User: The target is a sulfate-transporting ATPase from Flavobacteriaceae, possibly just one domain of it. What is its binding site like?

Target sequence: MILEIDNIELNFGPRKILFGIYLKAKEGEVTGILGRNGCGKTSLLKIIFGSLKPKYKSIRIDGKNRKDRLFLSNSIAYLPQHQLLPNNIKIEKIFSLFNVDWNRFTEIFKSFKVYEKYKVFELSSGEIRILETYLILNRDFKIILLDEPFSFIAPIYVDIFKDMILSKKKNRITIITDHFYNDVMNIANTLYLLKNGHSKLINNIDDLVNDGYLSSSSQQK

Starting minibinder, 66 residues: MPKDIEELPEPLRNFVIFGKEAGAPEFKIPIDTKDDGKDRRYVLVKEGKTVRVYDEDGNLIFEISS

Here is the predicted structure of the unmutated complex.
């Protein structure tokens, strides 16, 4: 399965946000999208998901144009940048609603076993992020969108989620955004830079230096 | 009354989208969130293929069917 995101035009009032987009994401591959904060990464993921309506888009699956919102097709899950889960619901109910195995989660994240009867608001933001990321990754969907999944969790948990993304990628399309290039470069098969409303395929680390995303000193050391 | 899912605050919007998944269970859950800077409580109800959002006074404010 091949997902193509093309001809995106998004304006917020007089400001052009996205206007030169082409991305290709393949089943079995992790596609990374890098860019500075405020460059439109979140807006782009929301447009793909169907929760944000652009002025213009062409989203194709295996060359066939999709005019419907992809979230209605039961083919796509999205980990948003802001909190996904409502505060006033028990964690055991969340796992039940999502049909995700709580015991399997606590075998990996053993410190969470005590939270089963807790409500979401009783956890820290970092702990909530761990729950949300696990829930999304363990959805049985062909397309997974991850909006900065690593930004707010401890490094040891980042490694766990990297391994989980790689172990699950074979039969799905995975698109991940982050502003921390190392974590994305570790797992991405294909990498794009989002800058000035355009997407650019990145073939090597020199492209990131030449476009001003990385400094020359970081490359040389 | 919101006319599109884009107008819903994020925790509410996310669970409306979840409720539209095929095979999503029927549910009735409260969602506390900020909407237009004010603390609001909504009740989100999934029945069959329809997801409905009610305000705390019981008024229907949003609905999406298949």
């Amino acid at each position: 399965m091949i997902l193509e995101i093309d001809n995106i035009e998004l304006n917020f009032g007089p400001r052009k946000i996205l206007f030169g987009i082409y991305l290709k994401a393949k089943e079995g591959e992790v596609t990374g999208i890098l860019g500075r904060n405020g460059c439109g990464k979140t807006s782009l993921l929301k447009i793909i998901f169907g929760s944000l309506k652009p002025k213009y888009k062409s989203i194709r699956i295996d060359g066939k144009n999709r005019k419907d919102r992809l979230f209605l097709s039961n083919s796509i899950a999205y980990l948003p940048q802001h909190q996904l889960l409502p505060n006033n619901i028990k964690i055991e109910k969340i796992f039940s609603l999502f049909n995700v195995d709580w015991n399997r989660f606590t075998e990996i994240f053993k410190s969470f076993k005590v939270y089963e009867k807790y409500k979401v608001f009783e956890l820290s933001s970092g702990e909530i992020r761990i729950l949300e990321t696990y829930l999304i990754l363990n959805r049985d969907f062909k397309i997974i969108l991850l909006d900065e999944p690593f930004s707010f969790i401890a490094p040891i948990y980042v490694d766990i989620f990297k391994d989980m993304i790689l172990s699950k990628k074979k039969n799905r399309i995975t698109i991940i955004t982050d502003h921390f290039y190392n974590d994305v470069m570790n797992i991405a098969n294909t990498l794009y830079l989002l800058k000035n409303g355009h997407s650019k395929l990145i073939n090597n680390i020199d492209d990131l230096v030449n476009d001003g995303y990385l400094s020359s000193s970081s490359q040389q050391k | 009354m919101p006319k599109d899912i884009e107008e819903l605050p994020e925790p509410l919007r996310n669970f409306v989208i979840f409720g539209k998944e095929a095979g999503a269970p029927e549910f009735k859950i409260p969602i506390d969130t900020k909407d237009d800077g004010k603390d609001r409580r909504y009740v989100l109800v999934k029945e069959g293929k329809t997801v409905r959002v009610y305000d705390e006074d019981g008024n229907l404010i949003f609905e999406i069917s298949s």

Expert: The target offers a hydrophobic surface that includes Phe49, Phe71, Leu84, Pro86, Leu97 and Phe98, along with positive charges at Lys46, Lys53, Arg69 and Arg139. The binder meets it with a helix, the flanking loops and its first strand. Nothing here is measured, as every structure and effect on binding is a computed prediction. Each trial modifies the template, meaning the best design so far.

User: Does Glu6Leu tend to improve or spoil binding?

Expert: It is predicted to do neither, so the template stays. The binder's loop residue Glu6 hydrogen-bonds to the backbone of target Lys53, while leucine rests against target Ser51 and Phe71. The new packing may offset the lost bond.

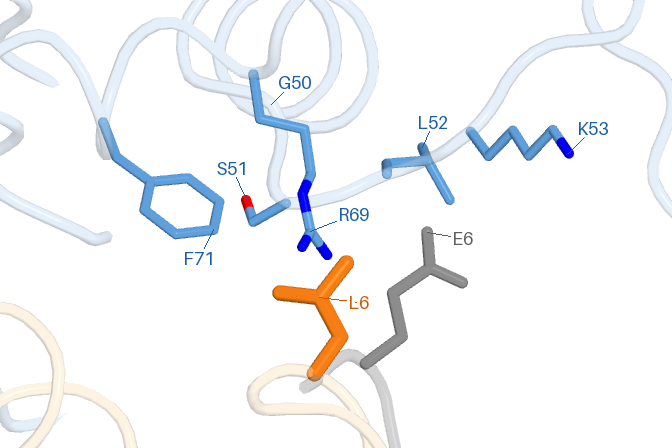
Glu6Leu, with the old side chain gray, the new one orange, and target residues including Ser51, Lys53 and Phe71 blue. Each close-up shows one of several predicted models, with close polar atoms joined by dashes; a bond that most other predictions lack is treated as absent in the text.

User: Predict the effect of Asp4Tyr with Ala22His on complex formation.

Expert: Complex formation is predicted to be disfavoured. Tyrosine gives up Asp4's salt bridge to target Arg69 and finds no steady partner, although binder Glu6 takes over that arginine. His22 still touches target Asn74 but lacks alanine's backbone hydrogen bond to it. Either loop mutation could be responsible.

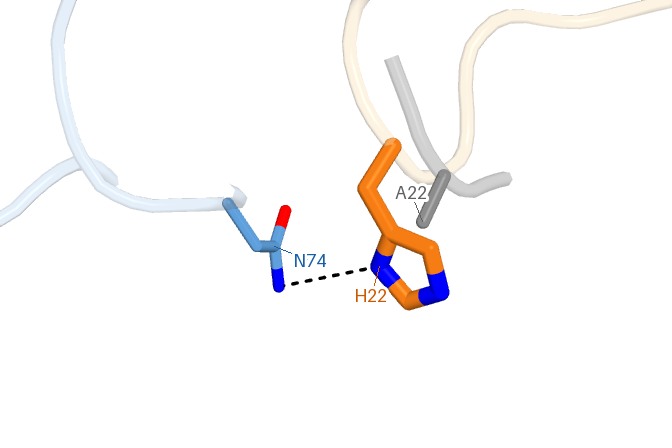
Ala22His beside target Asn74.

User: Suppose Glu6Lys and Pro11Val are introduced. What happens to binding?

Expert: It is expected to weaken. In the template, Glu6 bonds to target Lys53 and the helix residue Pro11 lies against target Pro86. The variant cannot be placed reliably, so I can only infer that lysine suits this positive region poorly or that valine disturbs the start of the helix.

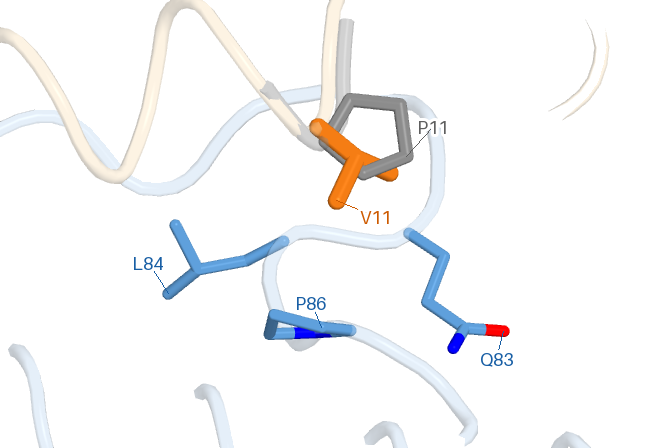
Pro11Val with target Gln83, Leu84 and Pro86.

User: Does Phe18Tyr with Ala22Thr help or hurt?

Expert: The pair is predicted to hurt binding. The helix residue Phe18 sits against target Leu97 and Phe98, and Ala22 against target Asn74. An added hydroxyl may be costly among hydrophobic groups, or branched threonine may strain the loop, but the variant's contacts are too uncertain to say.

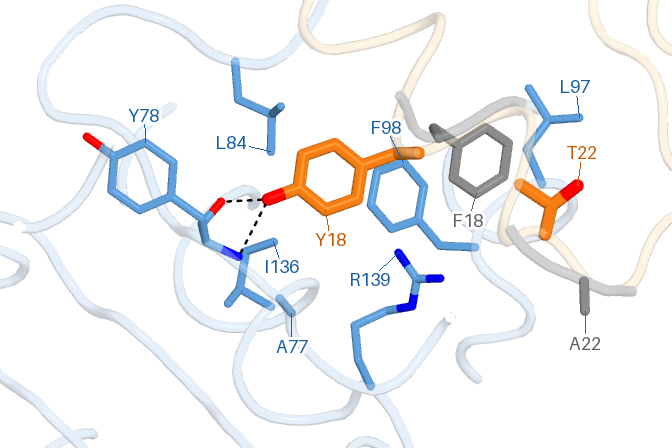
Phe18Tyr and Ala22Thr amid target Leu84, Leu97, Phe98 and Arg139.

User: How should Asp4Tyr with Ile17Leu affect complex formation?

Expert: The prediction is unfavourable. Tyrosine cannot keep Asp4's salt bridge to target Arg69, and leucine reshapes the helix side chain that meets target Phe49 and Phe71. No dependable bound structure emerges to show which matters more.

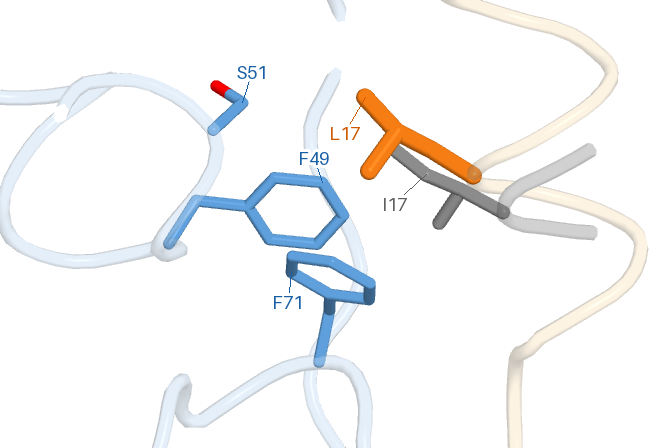
Ile17Leu near target Phe49, Ser51 and Phe71.

User: What if the binder carries Ile5Tyr and Ile17Glu?

Expert: Its predicted binding weakens. Both isoleucines touch target Phe71, and Ile17 also reaches target Phe49. A charge among those rings is plausibly costly, though the bulkier tyrosine may contribute, and the new arrangement is uncertain.

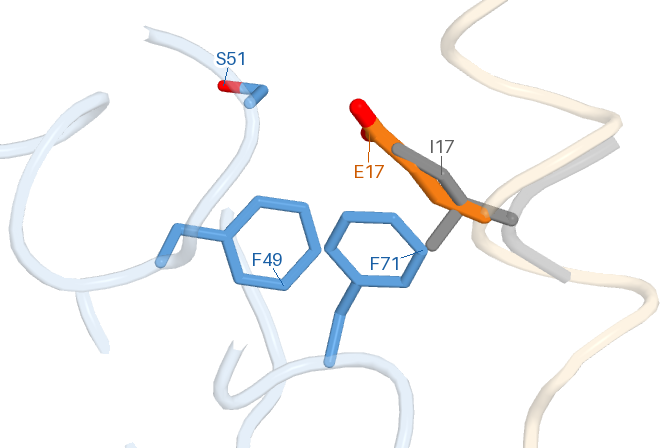
Ile17Glu near target Phe49, Ser51 and Phe71.

User: Do Asp4Trp and Pro25Leu improve binding or spoil it?

Expert: They are predicted to spoil it badly. They remove the acid paired with target Arg69 and the loop proline resting on target Leu97. Proline restricts the backbone, so its loss may loosen the loop, but there is no trustworthy pose to confirm this.

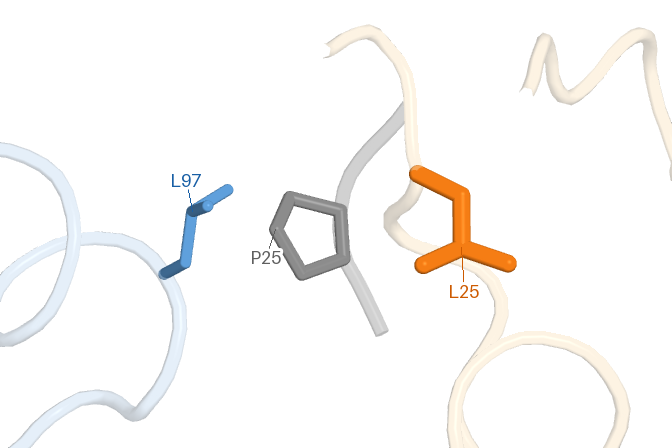
Pro25Leu by target Leu97, with the variant laid onto the earlier design's pose.

User: What is the prediction for Arg13Leu with Ile17Met?

Expert: Complex formation is computed to be less favourable. Leu13 removes a positive charge near target Lys46 and touches target Phe71. Met17 keeps target Phe71 but exchanges Phe49 for Leu72, while the salt bridge to target Arg69 passes from binder Asp4 to Glu6. These rearrangements may outweigh any relief from repulsion.

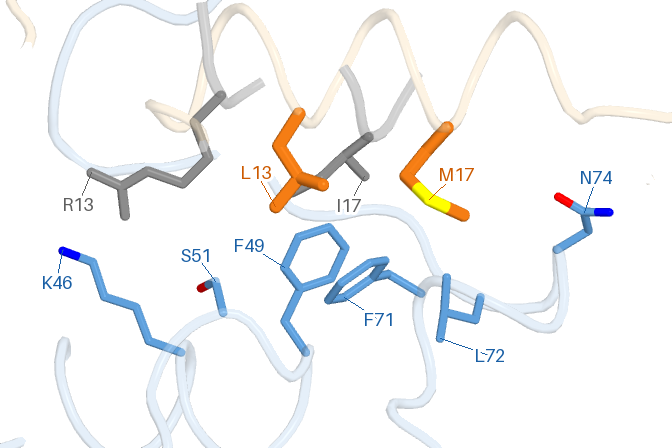
Ile17Met and Arg13Leu with target Lys46, Phe49, Phe71 and Leu72.

User: Suppose Glu21Gln and Ala22Asp go in together. What follows?

Expert: Binding is expected to improve, and this becomes the template. Glu21, on the helix, forms a salt bridge with target Arg139. Gln21 instead hydrogen-bonds to the backbone of target Phe71 and Ile76, still touching Phe141. Its amide can donate hydrogen bonds, which a carboxylate cannot. Asp22 hydrogen-bonds to target Asn74, so this trial alone credits neither mutation.

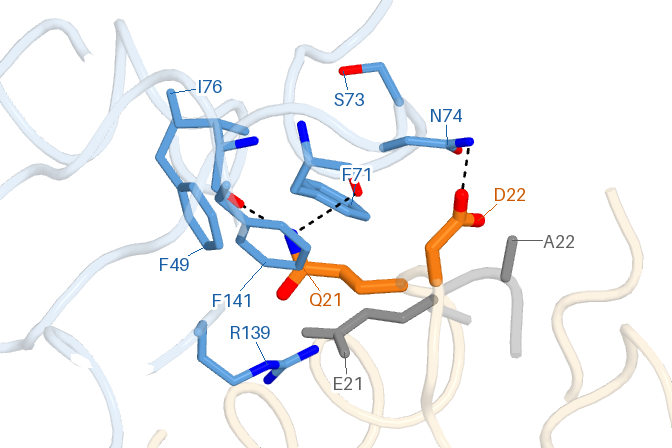
Glu21Gln and Ala22Asp with target Phe71, Asn74, Ile76, Arg139 and Phe141.

User: Does Pro25Tyr tend to help or harm binding?

Expert: It is predicted to harm it greatly. Pro25 contacts target Leu97, whereas the tyrosine variant has no reliable placement. This lone mutation suggests that proline's compact shape or rigid backbone matters here, which also fits the trial containing Pro25Leu.

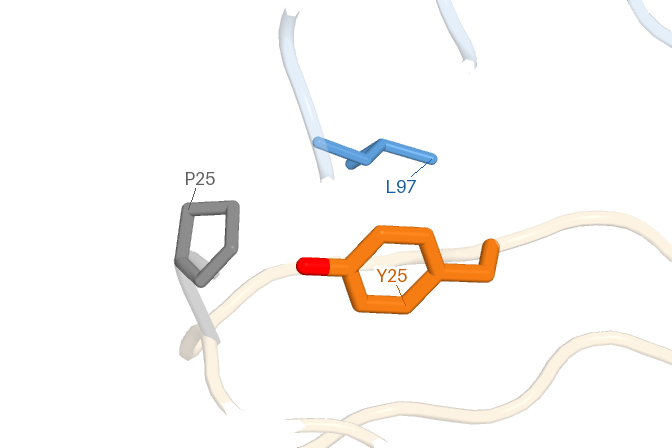
Pro25Tyr by target Leu97, with the variant laid onto the earlier design's pose.

User: Predict how Asn14Val and Ile29Met affect the complex.

Expert: Its formation is predicted to be strongly disfavoured. Val14 touches target Leu84 as asparagine does, while position 29, on the binder's strand, moves from target Ile89 to Leu97. Binder Phe15 also loses target Leu97, and binder Asp22 loses a hydrogen bond to target Asn74. These shifts do not clearly explain so large a drop.

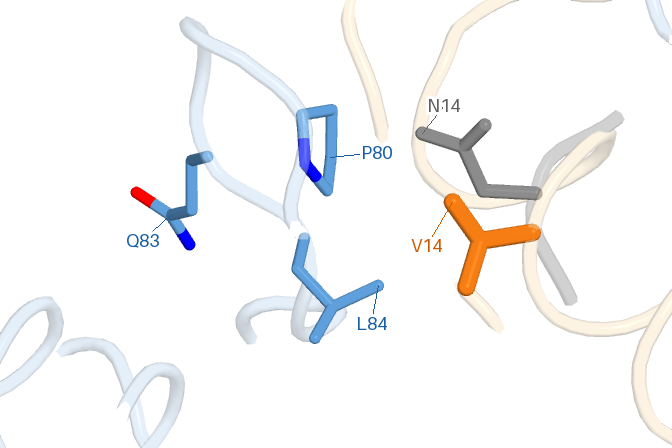
Asn14Val with target Pro80, Gln83 and Leu84.

User: What would Glu6Ser with Ile29Ala do?

Expert: Binding is expected to weaken. Glu6 lies along target Leu52 and Lys53, whereas serine only grazes target Ser51. Alanine hardly reaches target Ile89, the partner of Ile29. Both replacements may simply be too short.

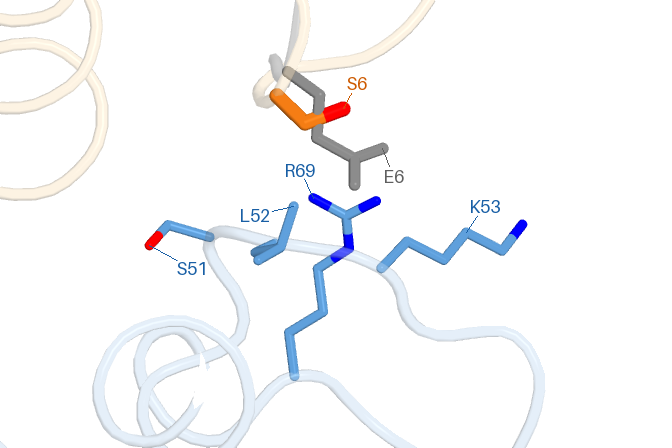
Glu6Ser with target Ser51, Leu52, Lys53 and Arg69.

User: Is binding better or worse with Asn14Val and Phe15Val?

Expert: It is predicted to be far worse. Asn14 touches target Leu84, and Phe15 spans target Pro86, Leu97 and Phe98. The variant's pose is uncertain, though valine is unlikely to cover what the ring does. Asn14Val also appears in another steep decline, so the lost ring cannot take all the blame.

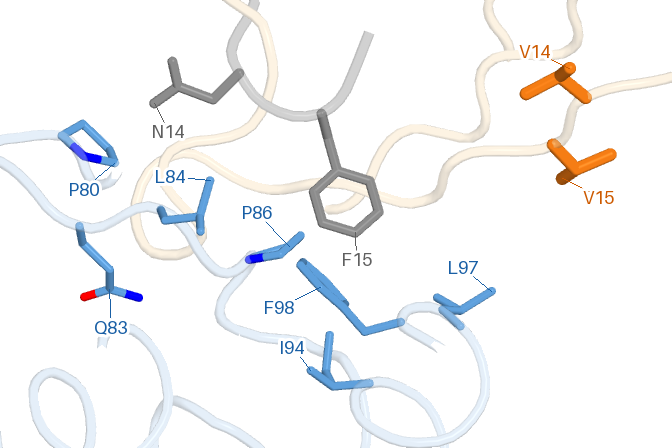
Phe15Val and Asn14Val near target Leu84, Pro86, Leu97 and Phe98, with the variant laid onto the earlier design's pose.

User: What do Arg13Gln and Gly23Ala mean for complex formation?

Expert: It is predicted to be favoured, and both mutations join the template. Gln13 removes the positive charge near target Lys46 and just brushes target Ser51. Binder position 23 trades a faint contact with target Leu97 for one with Arg139. With so little new contact, reduced repulsion or a stiffer loop is a plausible cause.

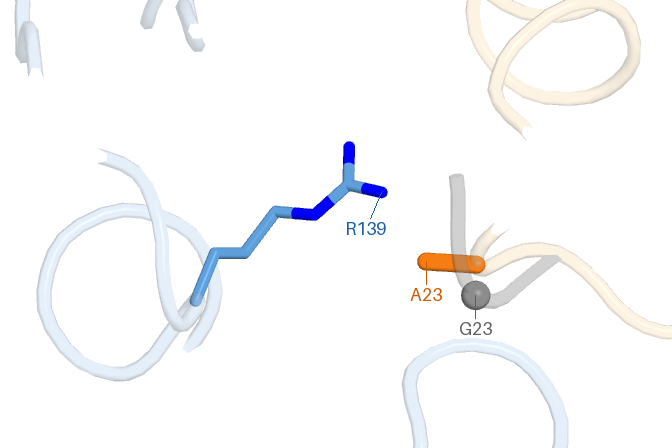
Gly23Ala beside target Arg139.

User: Suppose the binder takes Asp4Leu and Ile29Phe. How does it fare?

Expert: Its modelled binding weakens. Leu4 has no stable partner, and binder Glu6 replaces Asp4 at target Arg69 while losing its packing against target Lys53. Phe29 keeps target Ile89 and adds Leu97, but that extra contact need not be helpful.

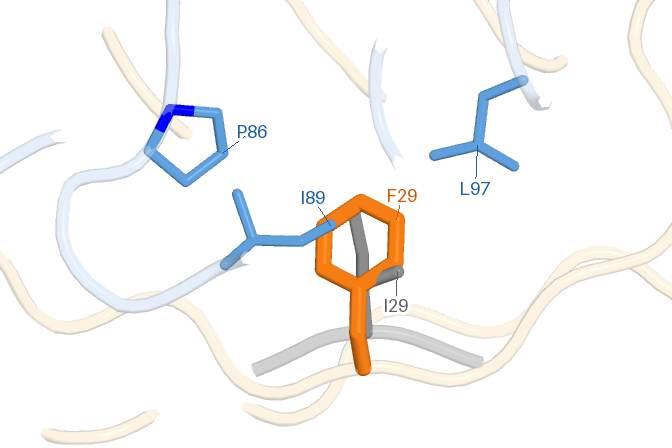
Ile29Phe with target Pro86, Ile89 and Leu97.

User: Does Asp22Ala improve or spoil binding?

Expert: It is predicted to improve it, so the original alanine returns to the template. The binder shifts, and position 22 leaves its hydrogen bonds with target Asn74 to settle against target Leu97 and Phe98, where a methyl group plausibly fits better than a charge. Binder Ile5 gains target Ser51 and Phe71, although binder Ile17 loses that ring. This hints that Gln21 drives the gain from Glu21Gln with Ala22Asp.

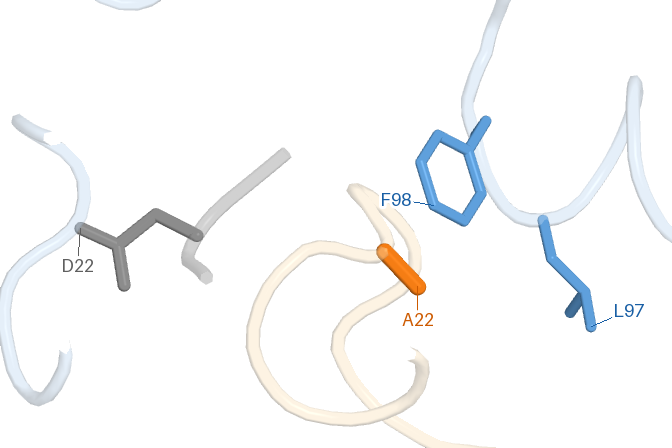
Asp22Ala by target Leu97 and Phe98, with the old binder laid onto the new pose.

User: Predict the outcome of Asp4Glu.

Expert: It is predicted to leave complex formation essentially unaffected, and Asp4 stays. Aspartate pairs with target Lys53 and Arg69. Glutamate keeps only the arginine, which binder Glu6 now also engages. Either acid seems adequate.

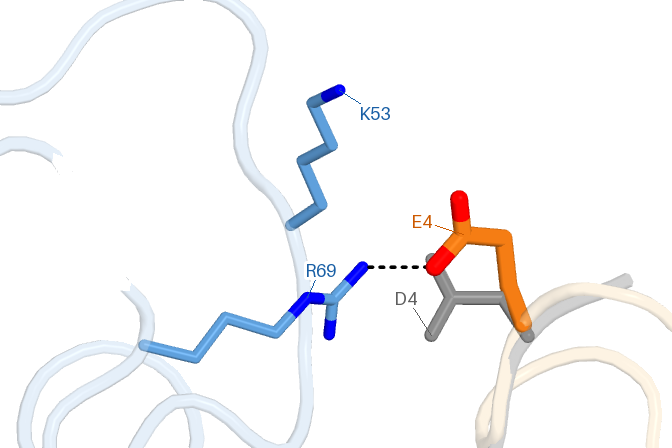
Asp4Glu with target Lys53 and Arg69.

User: What happens if Gln21Met is introduced?

Expert: Little change in binding is expected, so Gln21 stays. In the shifted pose, glutamine sits among target Ala77, Phe98 and Phe141 and hydrogen-bonds to the backbone of target Tyr78. Methionine loses that bond but packs more widely, reaching target Phe49, Leu84 and Ile136. The two effects may cancel.

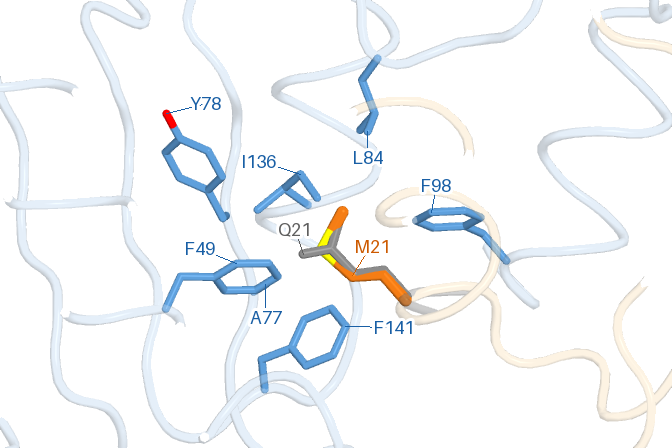
Gln21Met among target Phe49, Ala77, Tyr78, Leu84, Phe98, Ile136 and Phe141.

User: Which design is best overall?

Expert: The best carries Arg13Gln, Glu21Gln and Gly23Ala, and it is predicted to bind far better than the start, with a confidently modelled interface.

Final sequence: MPKDIEELPEPLQNFVIFGKQAAAPEFKIPIDTKDDGKDRRYVLVKEGKTVRVYDEDGNLIFEISS

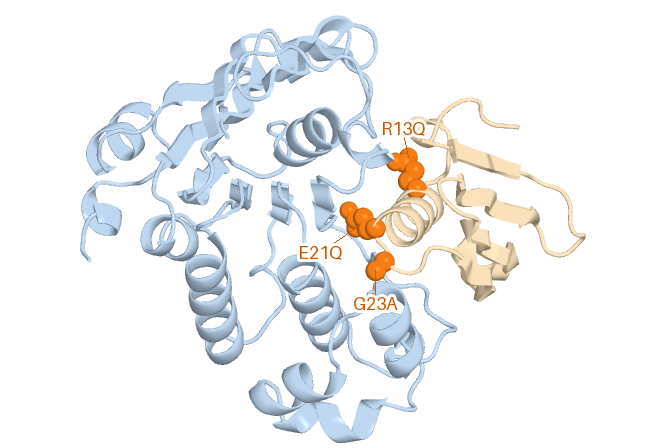
The whole final complex, with the target pale blue, the binder pale orange and side chains that differ from the start as orange spheres.

User: What does this target want from a binder?

Expert: The predictions favour a hydrophobic centre. Binder Phe15 and Phe18 cover target Leu84 through Pro86, with Phe18 extending to target Leu97 and Phe98. Binder Ile17 meets target Phe49, and binder Ile29 meets target Ile89. Around these, they favour an acid at binder position 4 for target Arg69, and retain binder Glu10 for target Lys46 and binder Asn14 for hydrogen bonds to the target backbone. Much of this rests on contacts and paired mutations, as does the preference for glutamine at 13 and alanine at 23.

Single mutations give firmer guidance: glutamine or methionine at binder position 21, alanine over aspartate at 22, proline over tyrosine at 25, and glutamate or leucine at 6. The predictions argue against replacing that proline and, more tentatively, against removing the acid at 4, putting valine at 14, or making the hydrophobic side chains smaller or more polar.